The starting design was a nanobody modelled against a DUF1016 N-terminal domain-containing protein from Bacteroidota.

Target: MTNFAQLIKAVAFTHQQLQSKAAGAVNQALTIRNYLIGYYIVEFEQNGKGRAAYGKNLLEKMAVKLAIRGLTAPELSRCRQFYLVYPQILGTLSQEFHLLPANIFGTLSQESKKAAPAKRVTVTAAKIVSNLSFSHIAELIKIEDPLKRSFYEVEAIKGIWGVRELKRQINSLYFERSSLSSKPQKLSAAIRKR

Starting nanobody: QVQLQESGGGLVQPGGSLRLSCSASGSDFSRFPLGWYRQALGKQRELVANIHRSAPPYYIDSVKGRFTISRDNAKNMVYLQMNSLKPEDTAVYFCNAIRLVFGPGFAILNYWGQGTQVTVSS

Predicted structure:
């Protein structure tokens, strides 16, 4: 640093970059949390007839009992839907999360390593969790057509769209106006290349 | 703990069919998310299909309509029916099970079989 202006720019840039990185890590952790909450809800609903019939009241009762800011019944419903739409994500999380005591985790982890090839899960599943916030995912899970949903996943990641831009593109019917929407084989091929 | 063993691989001509089987031992298999992955020579392992307890089966786009995953919880088996096989489907196919561990902590573990070779060539 040779002058005060350069010092100020260096400090501001460093702060901005590392604060942005920290915010991204928080967003990823909360996205993973919401995915796992969705899995827990679905698994609980399948463990008994009374629990399946209880499903609508379940989320409201969970929200009250948990008393966690932001985990309302609608948010819990979105978590449930997130898991149902993206079951392929579950396997990608094994290297991201463990909270077991070291002696127990080490035993389970060694057994898992003995049985496993040393390879990663697909890049697309990892990109969803690492590049999109839960707010993006909440918009994407509203899209019923899997090809249309995949189109917006790819475009939002590639274009680094914020949630507002994603919503705007969906509402402006960008998929429907694209040449790929009328040519499913070409769309599927373009998605695979990404 | 969980042990997985694949079978049913082999050499087949393009357009042919194979049925992969995976037997499991050691745990209550009916609760585990199950899947099939494949690894072509020199490439990374990729998901092919999975079947969770409560979600519809999932398939990658390149196998939709040709492959069918199913499970038989009474026999602790998972299957992959592969129809209309293409040379691009040539790979080692691995059975997968996912175990979530709850208690004083939390973990997500992937279990794998040894793999079975599928070769599609004329």
């Amino acid at each position: 640093m040779t002058n005060f202006a350069q010092l100020i720019k260096a400090v501001a840039f460093t702060h901005q970059q590392l604060q942005s990185k920290a915010a991204g890590a928080v967003n990823q952790a909360l996205t993973i949390r919401n995915y796992l909450i969705g899995y827990y809800i679905v698994e609980f609903e399948q463990n008994g007839k009374g629990r399946a019939a209880y499903g609508k009241n379940l989320l409201e009762k969970m929200a009250v009992k948990l008393a966690i800011r932001g985990l309302t019944a609608p948010e819990l419903s979105r978590c449930r839907q997130f898991y149902l739409v993206y079951p392929q994500i579950l396997g990608t999380l094994s290297q991201e999360f463990h909270l077991l005591p070291a002696n127990i985790f080490g035993t389970l982890s060694q057994e898992s390593k003995k049985a496993a090839p040393a390879k990663r899960v697909t890049v697309t599943a990892a990109k969803i969790v690492s590049n999109l916030s839960f707010s993006h995912i909440a918009e994407l899970i509203k899209i019923e057509d899997p090809l249309k949903r995949s189109f917006y996943e790819v475009e939002a990641i590639k274009g680094i769209w914020g949630v507002r831009e994603l919503k705007r593109q969906i509402n402006s019917l960008y998929f429907e106006r694209s040449s790929l929407s009328s040519k499913p084989q070409k769309l599927s091929a373009a998605i695979r290349k990404r | 703990q969980v042990q997985l063993q694949e079978s049913g691989g082999g050499l087949v001509q393009p357009g042919g069919s194979l049925r992969l089987s995976c037997s499991a031992s050691g745990s209550d298999f009916s609760r585990f998310p199950l899947g099939w992955y494949r690894q072509a020579l020199g490439k990374q392992r990729e998901l092919v299909a999975n079947i969770h307890r409560s979600a519809p089966p999932y398939y990658i786009d390149s196998v939709k309509g040709r492959f069918t995953i199913s499970r038989d919880n009474a026999k602790n088996m998972v299957y992959l029916q592969m129809n209309s096989l293409k040379p691009e489907d040539t790979a080692v196919y691995f059975c997968n099970a996912i175990r979530l561990v709850f208690g004083p902590g939390f973990a997500i573990l992937n279990y794998w079989g040894q793999g079975t070779q599928v070769t599609v060539s004329s």

Its CDR2 sat against the target's E43, Q46, Y83 and P87, while CDR3 covered a largely hydrophobic surface including L90, L93 and F97. Numbering is sequential along each chain. All structures and outcomes here were computed, and nothing was measured.

## Design 1: I98V

The CDR3 replacement I98V underperformed badly in silico. Isoleucine had packed against the target's L90 and G91, and with valine no reliable binding mode emerged. The missing methyl group may have helped fill that contact.

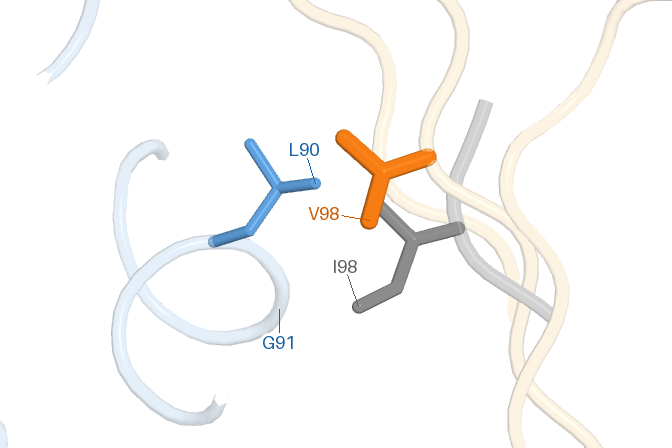
I98V beside target L90 and G91, with the old side chain gray, the new one orange and target residues blue. Throughout, dashed lines are the polar contacts of just the one model drawn; the text follows the consensus of the predictions, so the two can differ.

## Design 2: R53N, G105F, L109H

With R53N, G105F and L109H together, predicted binding was far weaker. The binder's R53 had formed a salt bridge with target E43, G105 had grazed the target, and L109 had rested on target L108. The model could not place this variant confidently, leaving the responsible replacement unknown.

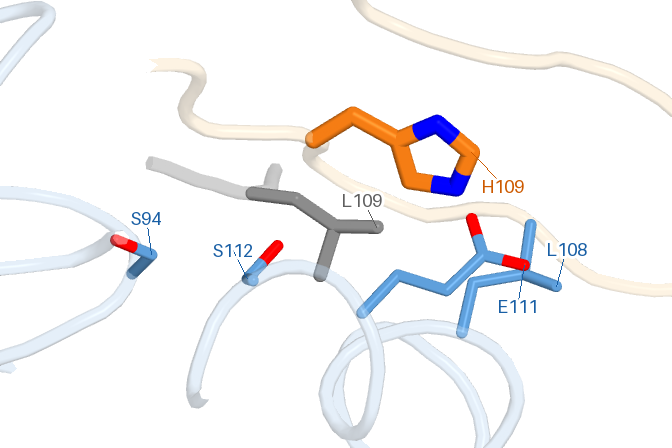
L109H with target S94, L108, E111 and S112.

## Design 3: A55V

A55V, in CDR2, outperformed the start in silico and became the current lead. Alanine had scarcely reached the target's L84 and P87. Valine packed against both and against Y83, probably filling spare room on this nonpolar patch.

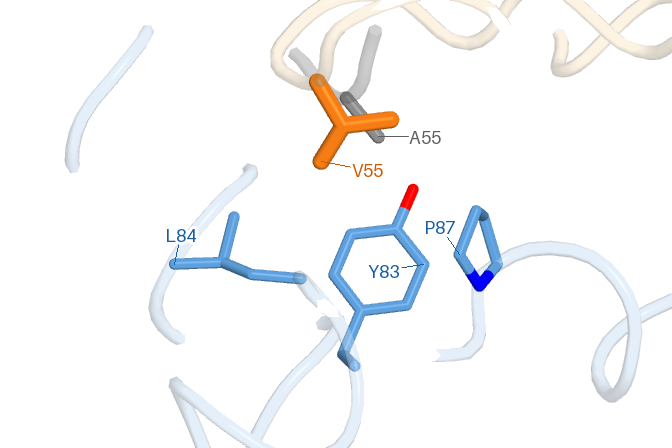
A55V with target Y83, L84 and P87.

## Design 4: L100W, N110L, Y111I

Combining L100W, N110L and Y111I in CDR3 made predicted binding much weaker than the current lead's. The binder's L100 had packed on target Y39 and L90, N110 had hydrogen-bonded to G91 and S94, and Y111 had made little contact. No convincing pose remained. Crowding by tryptophan or the loss of asparagine's bonds could have contributed.

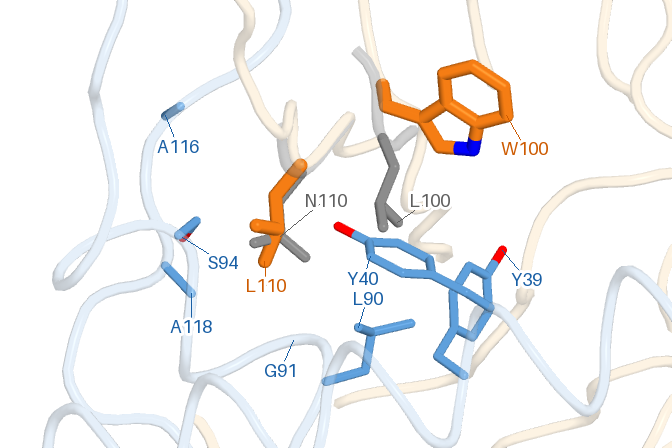
N110L and L100W laid onto the earlier pose, with target Y39, Y40, L90, G91 and S94.

## Design 5: F106I

The F106I design was predicted to bind more weakly. This CDR3 phenylalanine had packed on the target's L36 and F97, with a backbone hydrogen bond to L99. Isoleucine met target Y40 instead and the pose shifted, suggesting that the ring had helped seat the loop.

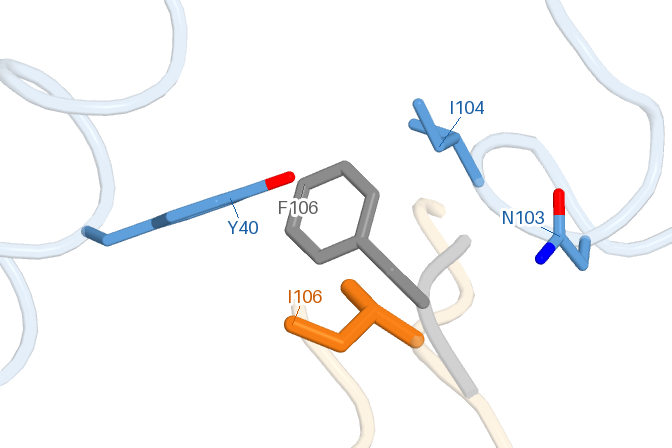
F106I with target Y40, N103 and I104, the old binder laid onto the new pose.

## Design 6: I108H

I108H underperformed by a wide margin in silico. Isoleucine had lain against the target's L36, L93 and S94, whereas the histidine variant found no dependable pose. A polar ring probably suited this greasy site poorly.

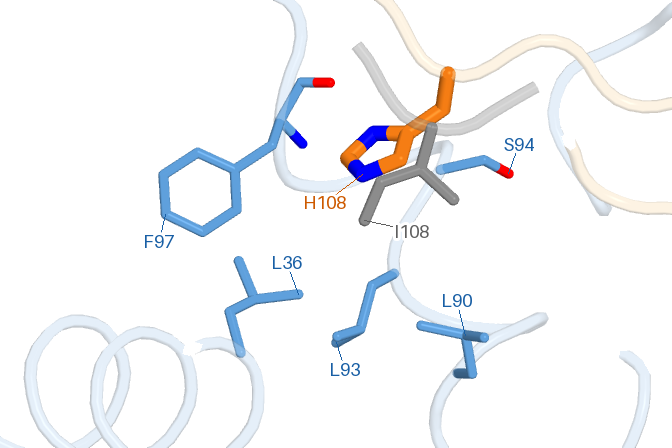
I108H laid onto the earlier pose, with target L36, L90, L93, S94 and F97.

## Design 7: R31K, P33Q, I108F

Predicted binding was stronger with R31K, P33Q and I108F, and this design became the current lead. In CDR1, K31 stayed peripheral, while Q33 kept proline's contact with target L90 and added hydrogen bonds to Y83 and the P87 backbone. In CDR3, F108 packed against target L90, L93, S94, F97 and F105. The pose also shifted, and no single replacement could be credited.

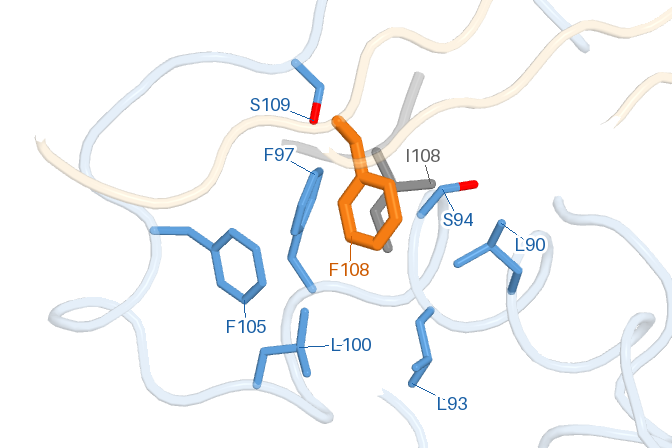
I108F with target L90, L93, S94, F97 and F105.

## Design 8: Y58F

Y58F left predicted binding essentially unchanged and was not kept. Either ring at this CDR2 position packed on the target's P87 and Q88, so the hydroxyl appeared dispensable.

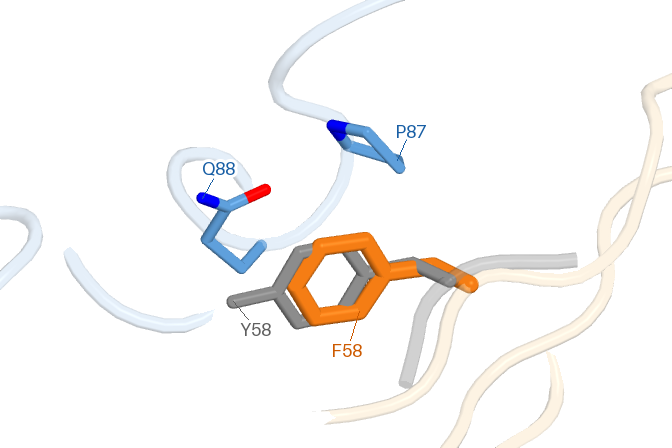
Y58F with target P87 and Q88.

## Design 9: S54A, I98T, L100Y

A design carrying S54A, I98T and L100Y was predicted to bind far more weakly. The binder's S54 had made a backbone hydrogen bond to target Q46, I98 had packed on L90, and L100 on Y39, Y40 and F105. No credible pose was found. Threonine, smaller and more polar than isoleucine, was one suspect, given design 1.

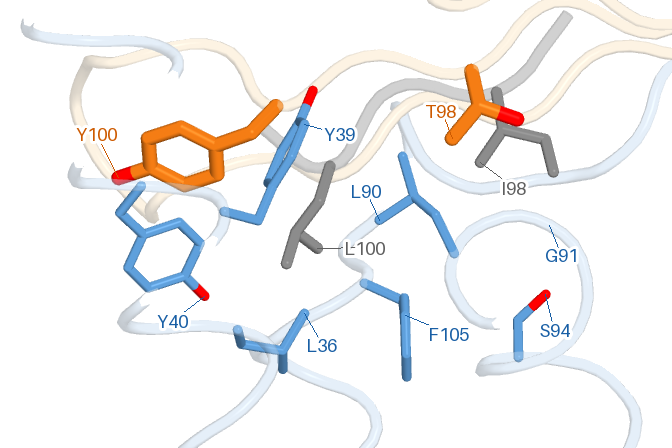
L100Y and I98T with target Y39, Y40, L90 and F105.

## Design 10: H52Q, R53P, Y58H

The CDR2 replacements H52Q, R53P and Y58H together underperformed severely in silico. Q52 still packed on target Y83 but lost histidine's hydrogen bonds to E43 and Y83. P53 gave up the salt bridge with target E43, and H58 held P87 but not Q88. Any of these losses may have mattered.

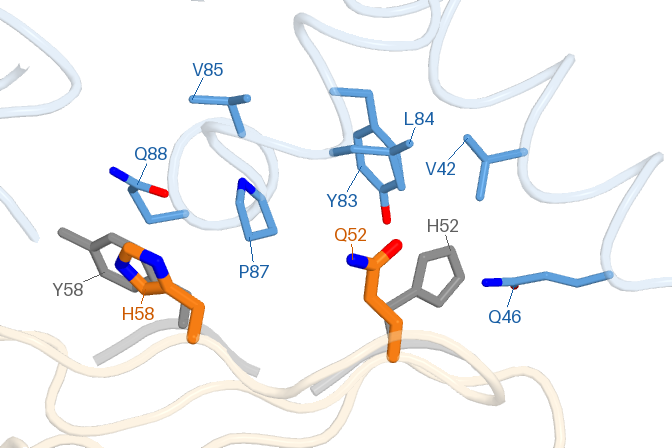
H52Q and Y58H with target Q46, Y83, P87 and Q88.

## Design 11: F102W

F102W performed about as well in silico as the current lead, which stayed. This CDR3 phenylalanine had only brushed target Y40, and tryptophan made no lasting contact, so the larger ring apparently had nothing to grip.

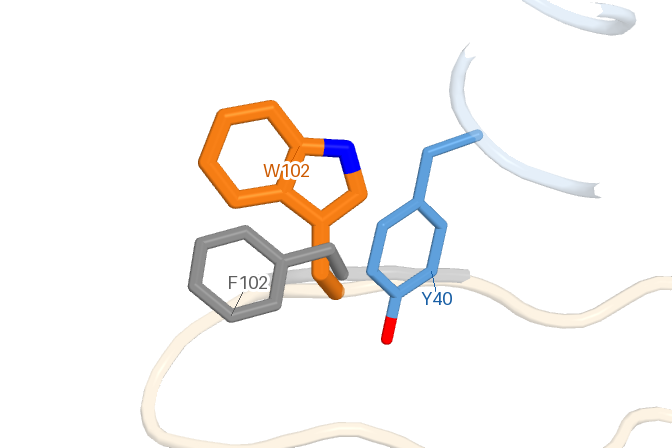
F102W with target Y40.

## Design 12: Q33E

With Q33E, predicted binding was much weaker. Glutamate retained the contacts with target Y83 and L90 but lost the hydrogen bond to the P87 backbone. Glutamine's amide can donate to that carbonyl, whereas a carboxylate cannot, and a charge beside L90 was probably costly too.

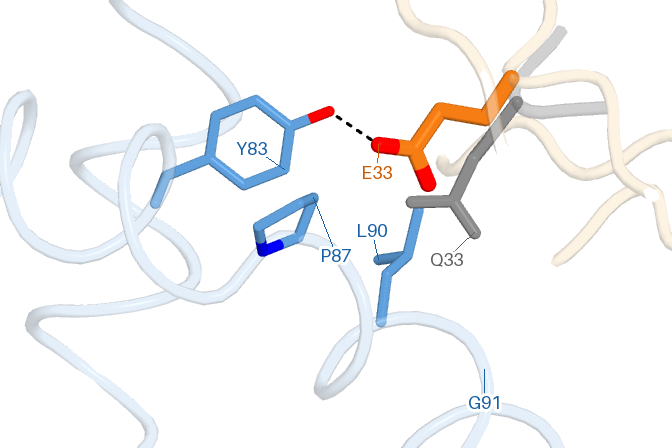
Q33E with target Y83, P87, L90 and G91.

## Design 13: S54G

The S54G design was predicted to bind more tightly and took over as the current lead. Glycine gave up a backbone hydrogen bond to target Q46, but the neighbouring V55 regained its packing on Y83 and P87. Target E43 exchanged the binder's H52 and R53 for a salt bridge with R99. Glycine's flexibility may have let CDR2 settle differently.

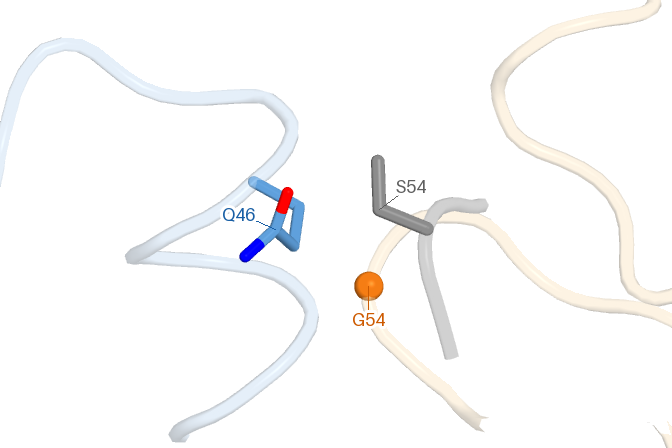
S54G with target Q46.

## Design 14: N50R, G54S, N110S

Together, N50R, G54S and N110S greatly weakened predicted binding. Position 50 remained marginal. S54 bonded to target Q46 again, while V55 lost its packing on Y83 and P87. S110 lacked asparagine's hydrogen bonds to target S94 and Q110. Restoring serine at 54 probably explained only part of so large a drop.

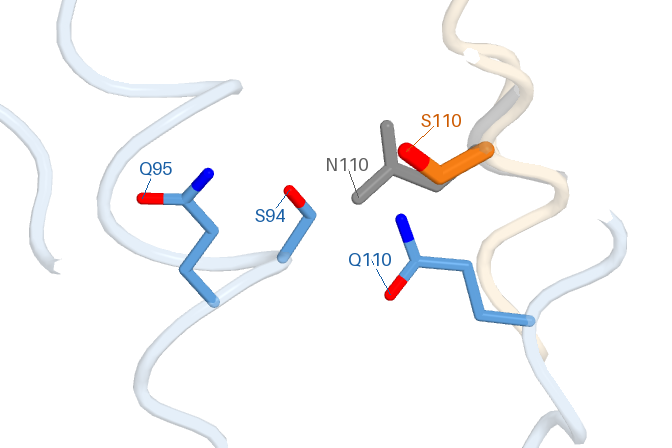
N110S with target S94, Q95 and Q110.

## Design 15: I98V

On this background, I98V underperformed the current lead in silico. Valine still packed on target L90 and also touched G91, but the binder's R99 lost its salt bridge to E43 and N110 its hydrogen bond to S94. The shorter side chain may have altered how CDR3 sat.

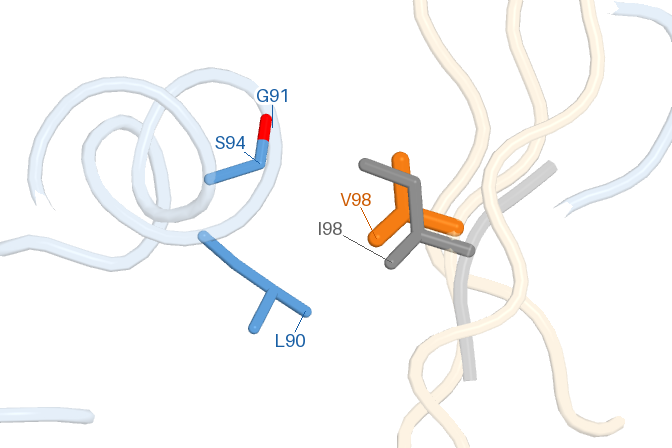
I98V with target L90, G91 and S94.

## What the predictions favor

Design 13 was the best overall, carrying R31K, P33Q, S54G, A55V and I108F. It far outperformed the start in silico, although confidence in its modelled interface was moderate.

Final nanobody: QVQLQESGGGLVQPGGSLRLSCSASGSDFSKFQLGWYRQALGKQRELVANIHRGVPPYYIDSVKGRFTISRDNAKNMVYLQMNSLKPEDTAVYFCNAIRLVFGPGFAFLNYWGQGTQVTVSS

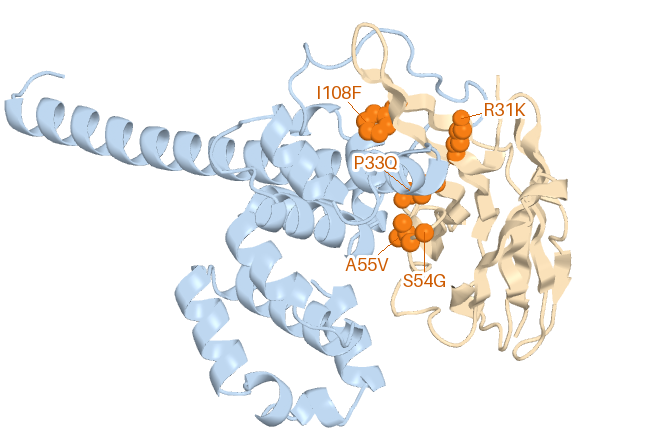
The final complex, with the target pale blue, the binder pale orange and side chains that differ from the start as orange spheres.

The predictions favor a nonpolar core: isoleucine at binder position 98 against target L90, valine at 55 against Y83, L84 and P87, and a large hydrophobic residue at 108 against L93 and S94. They also favor phenylalanine at 106, glycine at 54 and a neutral hydrogen-bond donor at 33 for the target's P87 backbone. The binder's H52, R53, L100 and N110 look worth keeping, though they were only replaced in combinations. Position 58 accepts tyrosine or phenylalanine, and extra bulk at 102 brings no predicted gain. The modelled results argue against shortening 98, giving up the ring at 106, or placing a polar ring at 108 or a negative charge at 33.